Mutating a minibinder against acylphosphatase

The starting design was a helical minibinder of 94 residues: MKFEELSPEDQEIRIASWRYGPSLLIRSGEGFSDEEIARQVFDMFVEDPEDEVAIELARALVVLFRRYKRGEISEEELRRLMEEAIEEAVRKAQ

Its target was acylphosphatase: MPTARFIVGGRVQGVCYRASAREQALALGVAGHAVNRRDGSVEVLACGEPAALDALERWLRQGPPAARVDTLSREDLPEQDLHGFHTA

Structure prediction before any mutation:
Amino acid sequence: MPTARFIVGGRVQGVCYRASAREQALALGVAGHAVNRRDGSVEVLACGEPAALDALERWLRQGPPAARVDTLSREDLPEQDLHGFHTA
Amino acid sequence: MKFEELSPEDQEIRIASWRYGPSLLIRSGEGFSDEEIARQVFDMFVEDPEDEVAIELARALVVLFRRYKRGEISEEELRRLMEEAIEEAVRKAQ
């Protein structure tokens, strides 16, 4: 399946960003994970259909109500076979 | 970072996030197993594993959500009880 990594910066930790990203990913049929990084950013690894990845990216730029997304970068990766969407 | 270590502004943001969590949990949790409930609630509400206030809140919410899933309380009762638990956690932190 097509795979992308997003790095999301801003006020994105401690605001339910990862859990909200999981909800969106599951609704879109996207597998992967959302992980807090030590520098305050969130890493989202997403595996799914190209249109689903694009839709997830649009949501990631907004986030849940308390989030403030200042930056988002996307790196397309080699195809992977991932199952479920996890947070850490 | 523990709740009490946050700036007042960041404490307000954390409280707002906690108050958003119930709706997110209800929408996401229809398919959760008992084990997933605990994992997801802790992930939503606990940033620092030594944050006792957040941990006690998360434990209370796990119990409430499991009761809801077993049909012991309604969604309306669940929302009210979760909001009460959040208010109690806020009072304890202040």

All structures and binding effects described here were computed, not measured.

The binder's first helix laid Ile13, Ser17, Tyr20, Leu24 and Arg27 along the target, running from its loop residues Arg11, Val15 and Cys16 to its helical residues Ala19, Ser20 and Glu23. The binder's second helix contributed Gln40, Asp43 and Met44, and the flanking loops added Phe32 and Glu47. Each trial mutated the best design so far, called the parent, and was compared with it.

Trial 1. L24F enlarged a leucine that rested against the target's Ala19, Ser20 and Glu23. The result was a large predicted loss. No reliable binding arrangement emerged, perhaps because a rigid ring was too bulky to sit so close to the target helix.

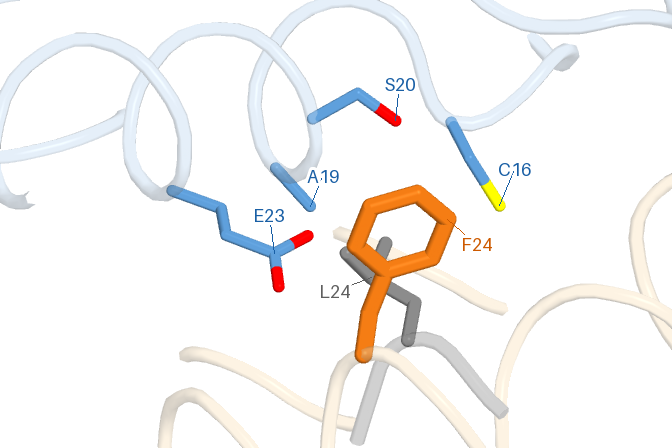
L24F beside target Cys16, Ala19, Ser20 and Glu23, with the old side chain gray, the new one orange and target residues blue. Only one of the repeated predictions is pictured each time, with dashes for its possible hydrogen bonds; the text follows the consensus of the predictions, so the two can differ.

Trial 2. Y20W widened the aromatic side chain that lay against the target's Cys16, Pro64 and Pro65. The prediction was about level, and the parent stayed. Tryptophan kept the same partners, consistent with either ring suiting the prolines, although binder Ser17 lost its hydrogen bond to the backbone of target Cys16.

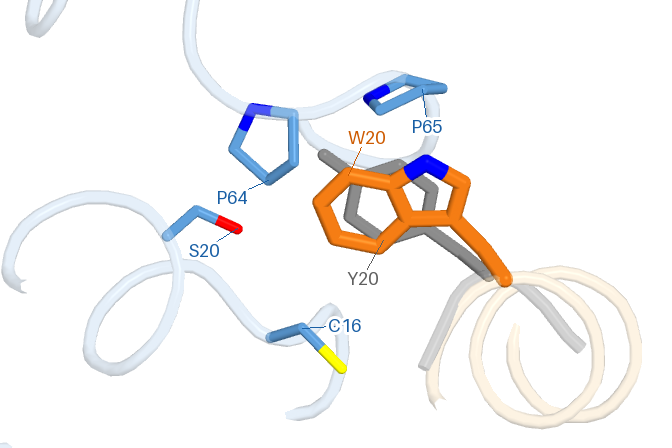
Y20W with target Cys16, Ser20, Pro64 and Pro65.

Trial 3. Q40R/E47D changed a glutamine touching target Arg22 and a glutamate that hydrogen-bonded to the target's Gly14 backbone and formed a salt bridge with its Arg18. The calculation strongly disfavored the pair and could not place the binder with confidence. Arginine may have repelled target Arg22, or the shorter aspartate may have failed to reach its partners.

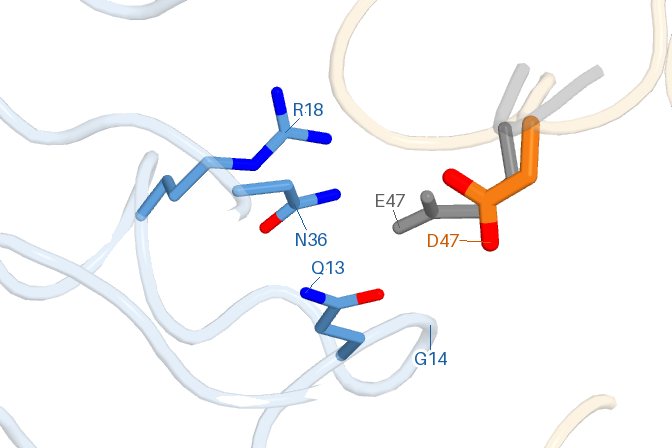
E47D with target Gln13, Gly14, Arg18 and Asn36.

Trial 4. Y20L/E47T removed both the ring beside the target's prolines and the charge paired with its Arg18. This variant came out far behind in the prediction, with its position on the target unresolved. Losing a flat packing surface or a salt bridge could each have been costly, but their effects could not be separated.

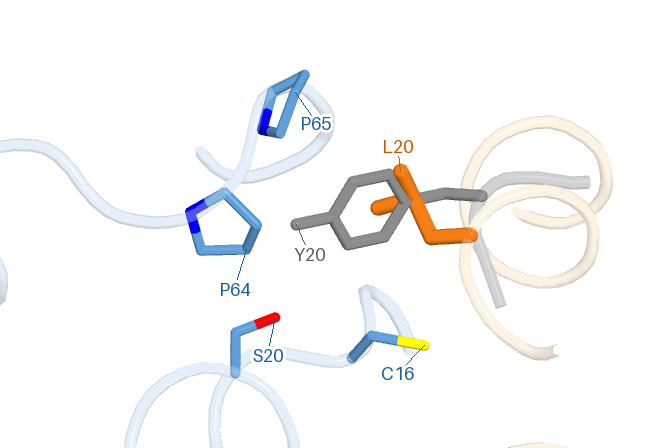
Y20L with target Cys16, Ser20, Pro64 and Pro65.

Trial 5. L24I moved the branch point of the side chain facing target Ala19, Ser20 and Glu23. Predicted binding hardly changed, and the parent was kept. Isoleucine reached target Cys16 in place of Glu23, suggesting that the patch could accept another hydrophobic shape of the same size.

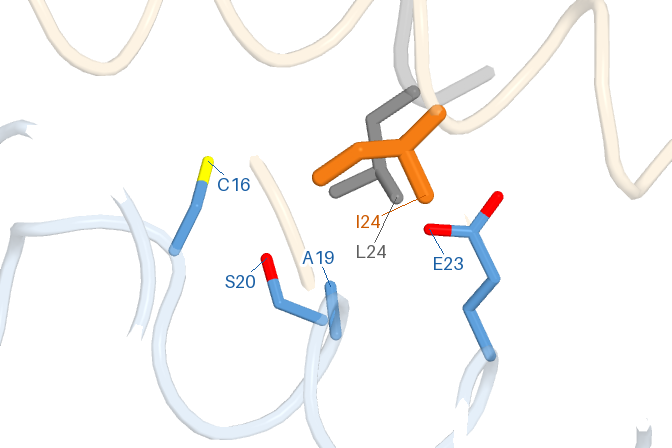
L24I with target Cys16, Ala19, Ser20 and Glu23.

Trial 6. I13T/M44R replaced two hydrophobic residues, the isoleucine against target Arg11 and the methionine against target Ala19. Together they were predicted to destabilize the complex severely, and no dependable interface was modelled. Burying a charge against alanine was a plausible cause, though the smaller threonine may also have contributed.

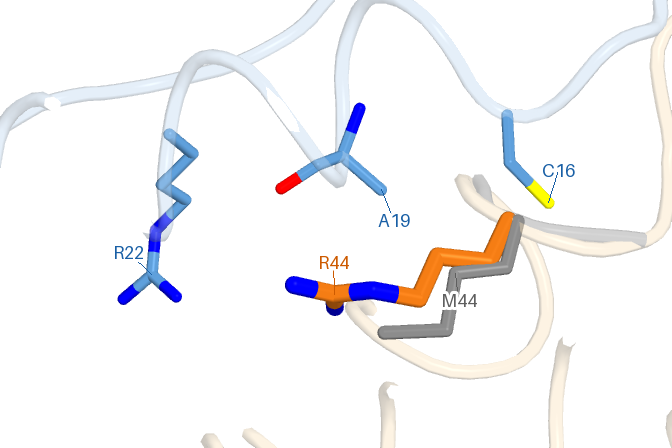
M44R, laid onto the parent's pose, with target Cys16, Ala19 and Arg22.

Trial 7. Y20W/L24T altered the ring on the target's prolines and the leucine on its helix. A large predicted loss followed, leaving the binding geometry uncertain. Because Y20W alone had been neutral in this parent, the likelier culprit was threonine, which offered less hydrophobic surface than leucine.

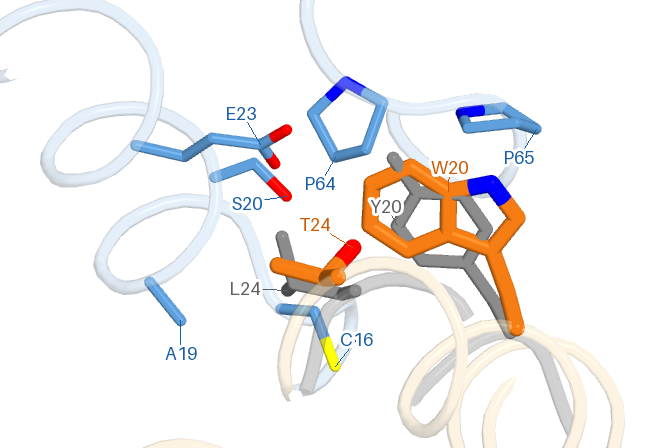
Y20W/L24T with target Cys16, Ala19, Ser20, Glu23, Pro64 and Pro65.

Trial 8. L24R/F32D put charges in place of the leucine over target Ala19, Ser20 and Glu23 and the phenylalanine against target Arg22. The pair was disfavored by the calculation, which gave no trustworthy placement. Although each new charge had a potential partner of opposite sign, that apparently did not make up for lost hydrophobic contact.

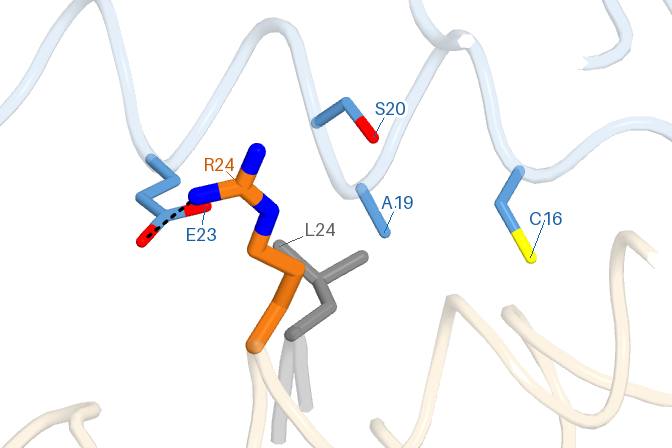
L24R with target Cys16, Ala19, Ser20 and Glu23.

Trial 9. Q40N shortened the amide side chain that leaned on target Arg22. It roughly tied with the parent in the prediction and was not kept. Asparagine only grazed target Arg22 and Thr87, while binder Ser17 gained a hydrogen bond to the target's Gly14 backbone, possibly offsetting the looser packing.

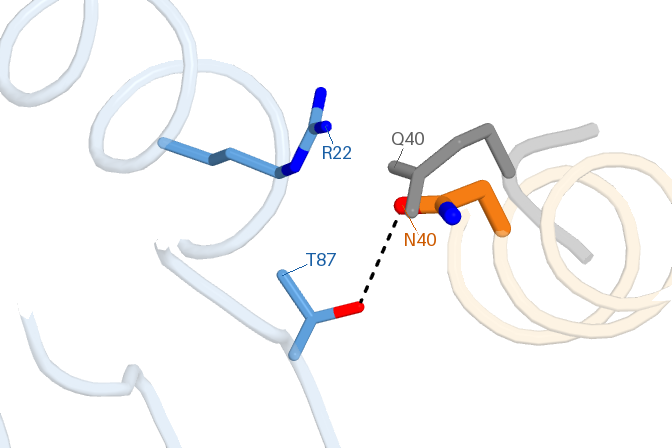
Q40N with target Arg22 and Thr87.

Trial 10. Y20Q exchanged the ring against target Cys16, Pro64 and Pro65 for a flexible polar chain. The mutation came out behind in the prediction, without a well-defined bound structure. As a single change, it suggested that this patch preferred a broad face to stack against its prolines.

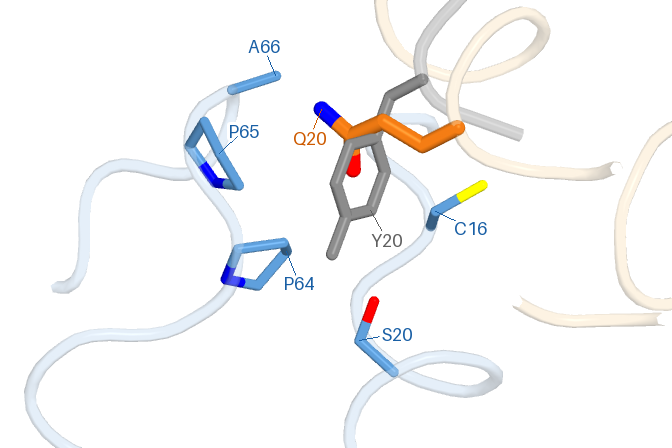
Y20Q with target Cys16, Ser20, Pro64, Pro65 and Ala66.

Trial 11. D10E/A38V changed positions in the first and second helices that had no lasting contact with the target. The calculation was indifferent, so the parent remained. Neither new residue engaged the target, which probably explained the tie. Elsewhere, target Cys16 gained contact with binder Leu24 and lost its hydrogen bond to binder Ser17.

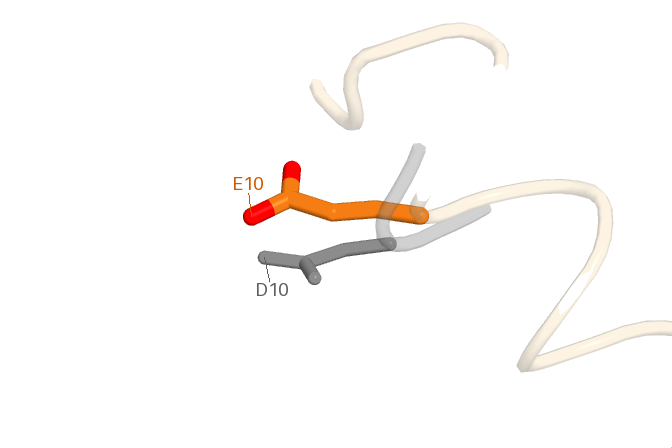
D10E, with no target residue near enough to draw.

Trial 12. R27N/D43Q neutralized an arginine salt-bridged to target Glu23 and an aspartate hydrogen-bonded to target Thr87. There was no clear predicted change, and the pair was dropped. Each new amide hydrogen-bonded to the old partner, and new bonds joined the binder's Ser28 backbone to target Arg22 and binder Gln40 to target Thr87. These may have balanced the losses, which included the salt bridge from binder Glu47 to target Arg18.

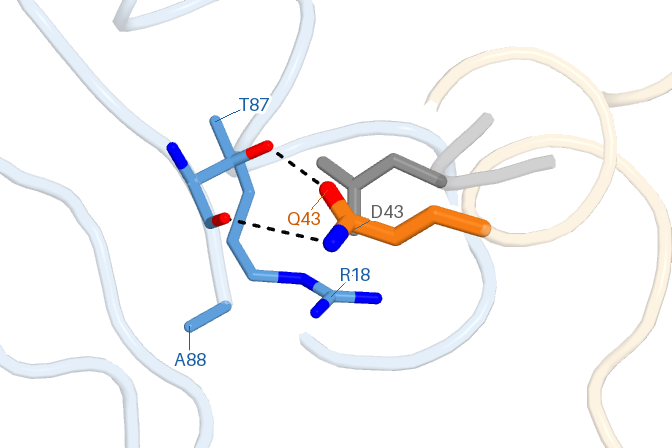
D43Q with target Arg18, Thr87 and Ala88.

Trial 13. S17G removed a side chain that touched target Val15 and hydrogen-bonded to the backbone of target Cys16. It brought a predicted gain and became the parent. Glycine only brushed the target's Gly14, Val15 and Cys16, while binder Leu24 gained contact with Cys16. The extra room may have let the helix settle more snugly, outweighing the lost bond.

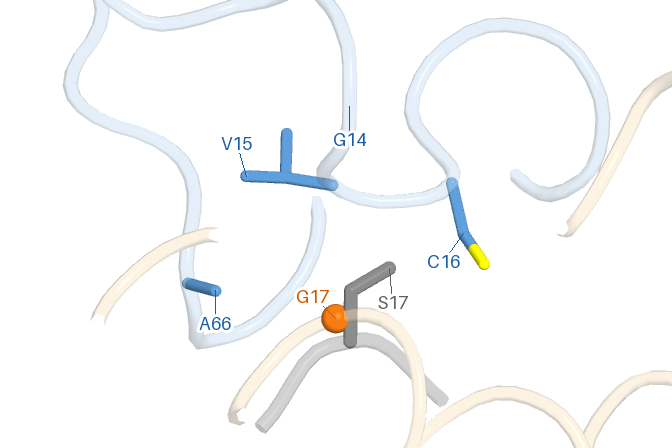
S17G with target Gly14, Val15, Cys16 and Ala66.

Trial 14. Y20W was applied to the Gly17 parent, whose tyrosine lay against target Pro64 and Pro65. The calculation strongly disfavored it and found no convincing bound arrangement. The same mutation had been neutral alongside Ser17, so glycine may have shifted the helix in a way that left less space for the larger ring.

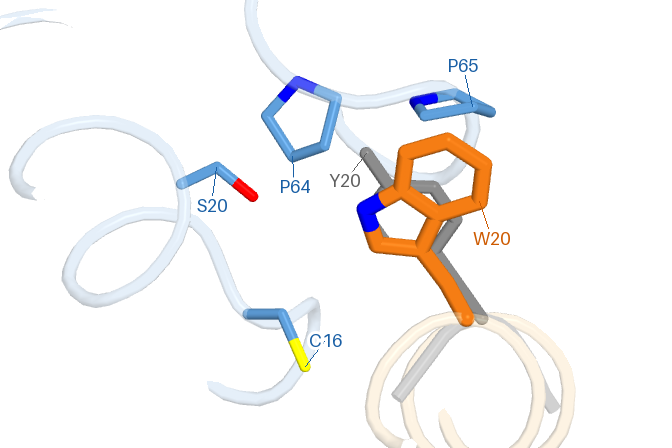
Y20W with target Cys16, Ser20, Pro64 and Pro65.

Trial 15. F32R replaced a loop phenylalanine that now only skimmed target Arg22. The variant fell far behind in the prediction and could not be reliably positioned. So light a contact hardly explained the loss, but repulsion between the arginines or disturbance of the binder's own fold might have.

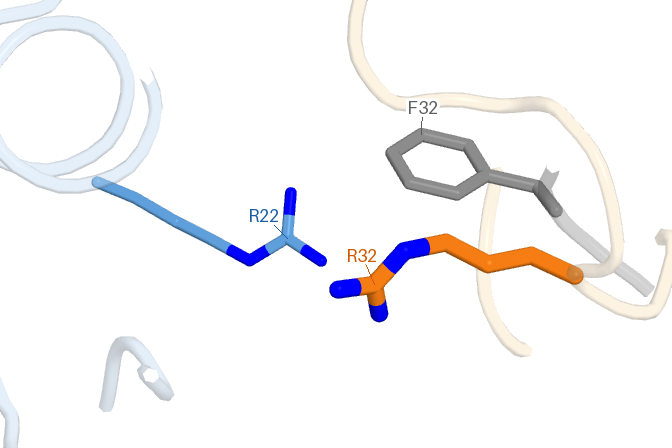
F32R with target Arg22.

Trial 16. A16E/R39K changed a first-helix alanine in faint contact with target Ala66 and a second-helix arginine with no steady partner on the target. The pair was predicted to stabilize the complex and was carried forward. Binder Glu16 lay against target Ala66, and binder Lys39 hydrogen-bonded to the backbone of target Thr87. Either addition, or both, could have supplied the gain.

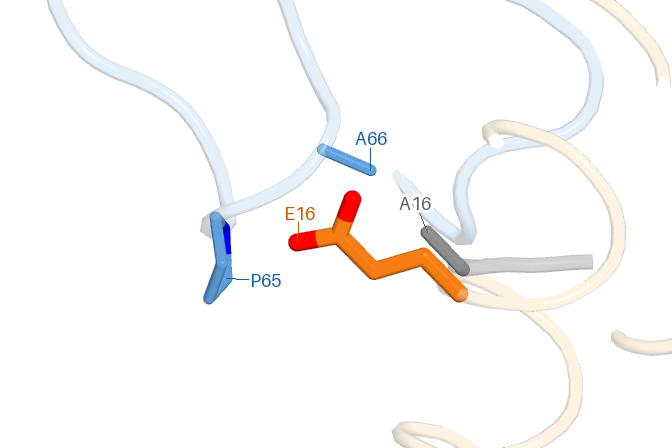
A16E with target Pro65 and Ala66.

Trial 17. Y20W/P22A replaced the tyrosine on target Pro64 and Pro65 and a first-helix proline with no persistent target contact. The outcome was a large predicted gain, making this the parent. Tryptophan covered the target's Cys16 and both prolines and hydrogen-bonded to its Ser20, while binder Ala22 stayed out of contact. Binder Arg14 gained a hydrogen bond to the target's Gly14 backbone, although binder Leu24 left target Cys16 and Ser20, and binder Gln40 lost a bond to target Thr87. Proline distorts helices, so removing it may have helped seat the ring. However, P22A was never tried alone, and A16E/R39K had also arrived since trial 14.

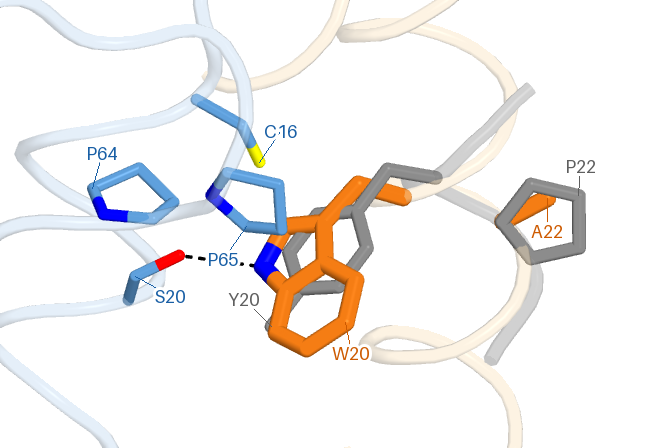
Y20W/P22A with target Cys16, Ser20, Pro64 and Pro65.

Trial 18. D10E/R66Q altered residues in the first and third helices, neither in steady contact with the target. The prediction stayed about even, and the parent was retained. The new side chains also remained off the interface, the likely reason they mattered so little.

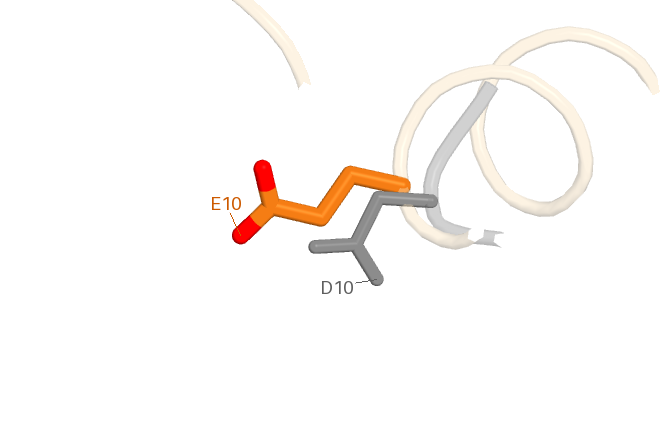
D10E, with no target residue within drawing range.

The best design came from trial 17. It carried A16E/S17G/Y20W/P22A/R39K and stood far ahead of the start in the prediction, with a confidently modelled interface: MKFEELSPEDQEIRIEGWRWGASLLIRSGEGFSDEEIAKQVFDMFVEDPEDEVAIELARALVVLFRRYKRGEISEEELRRLMEEAIEEAVRKAQ

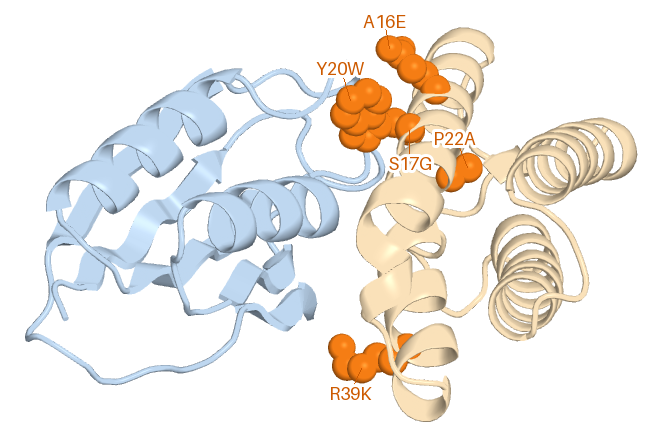
The final complex, with the target pale blue, the binder pale orange and side chains that differ from the start as orange spheres.

Against this target, the predictions favored a hydrophobic center: an aromatic ring at binder position 20 against target Pro64 and Pro65, and leucine or isoleucine at position 24 over target Ala19. Glycine was preferred to serine at position 17. Tryptophan at position 20 depended on its surroundings and was favored only in the design that also had Ala22, Glu16 and Lys39.

Around that center, the best design kept Ile13 against target Arg11, Phe32 against target Arg22 and Met44 against target Cys16 and Ala19. Its Glu47 bonded to the target's Gly14 backbone, Arg18 and Asn36, suggesting a place for a long acidic side chain, though positions 13, 44 and 47 were only changed in pairs. Binder positions 27, 40 and 43 tolerated neutral amides. The predictions argued against phenylalanine at 24, glutamine at 20 and arginine at 32, and, less directly, against shortening Glu47 or making the hydrophobic contacts polar or charged.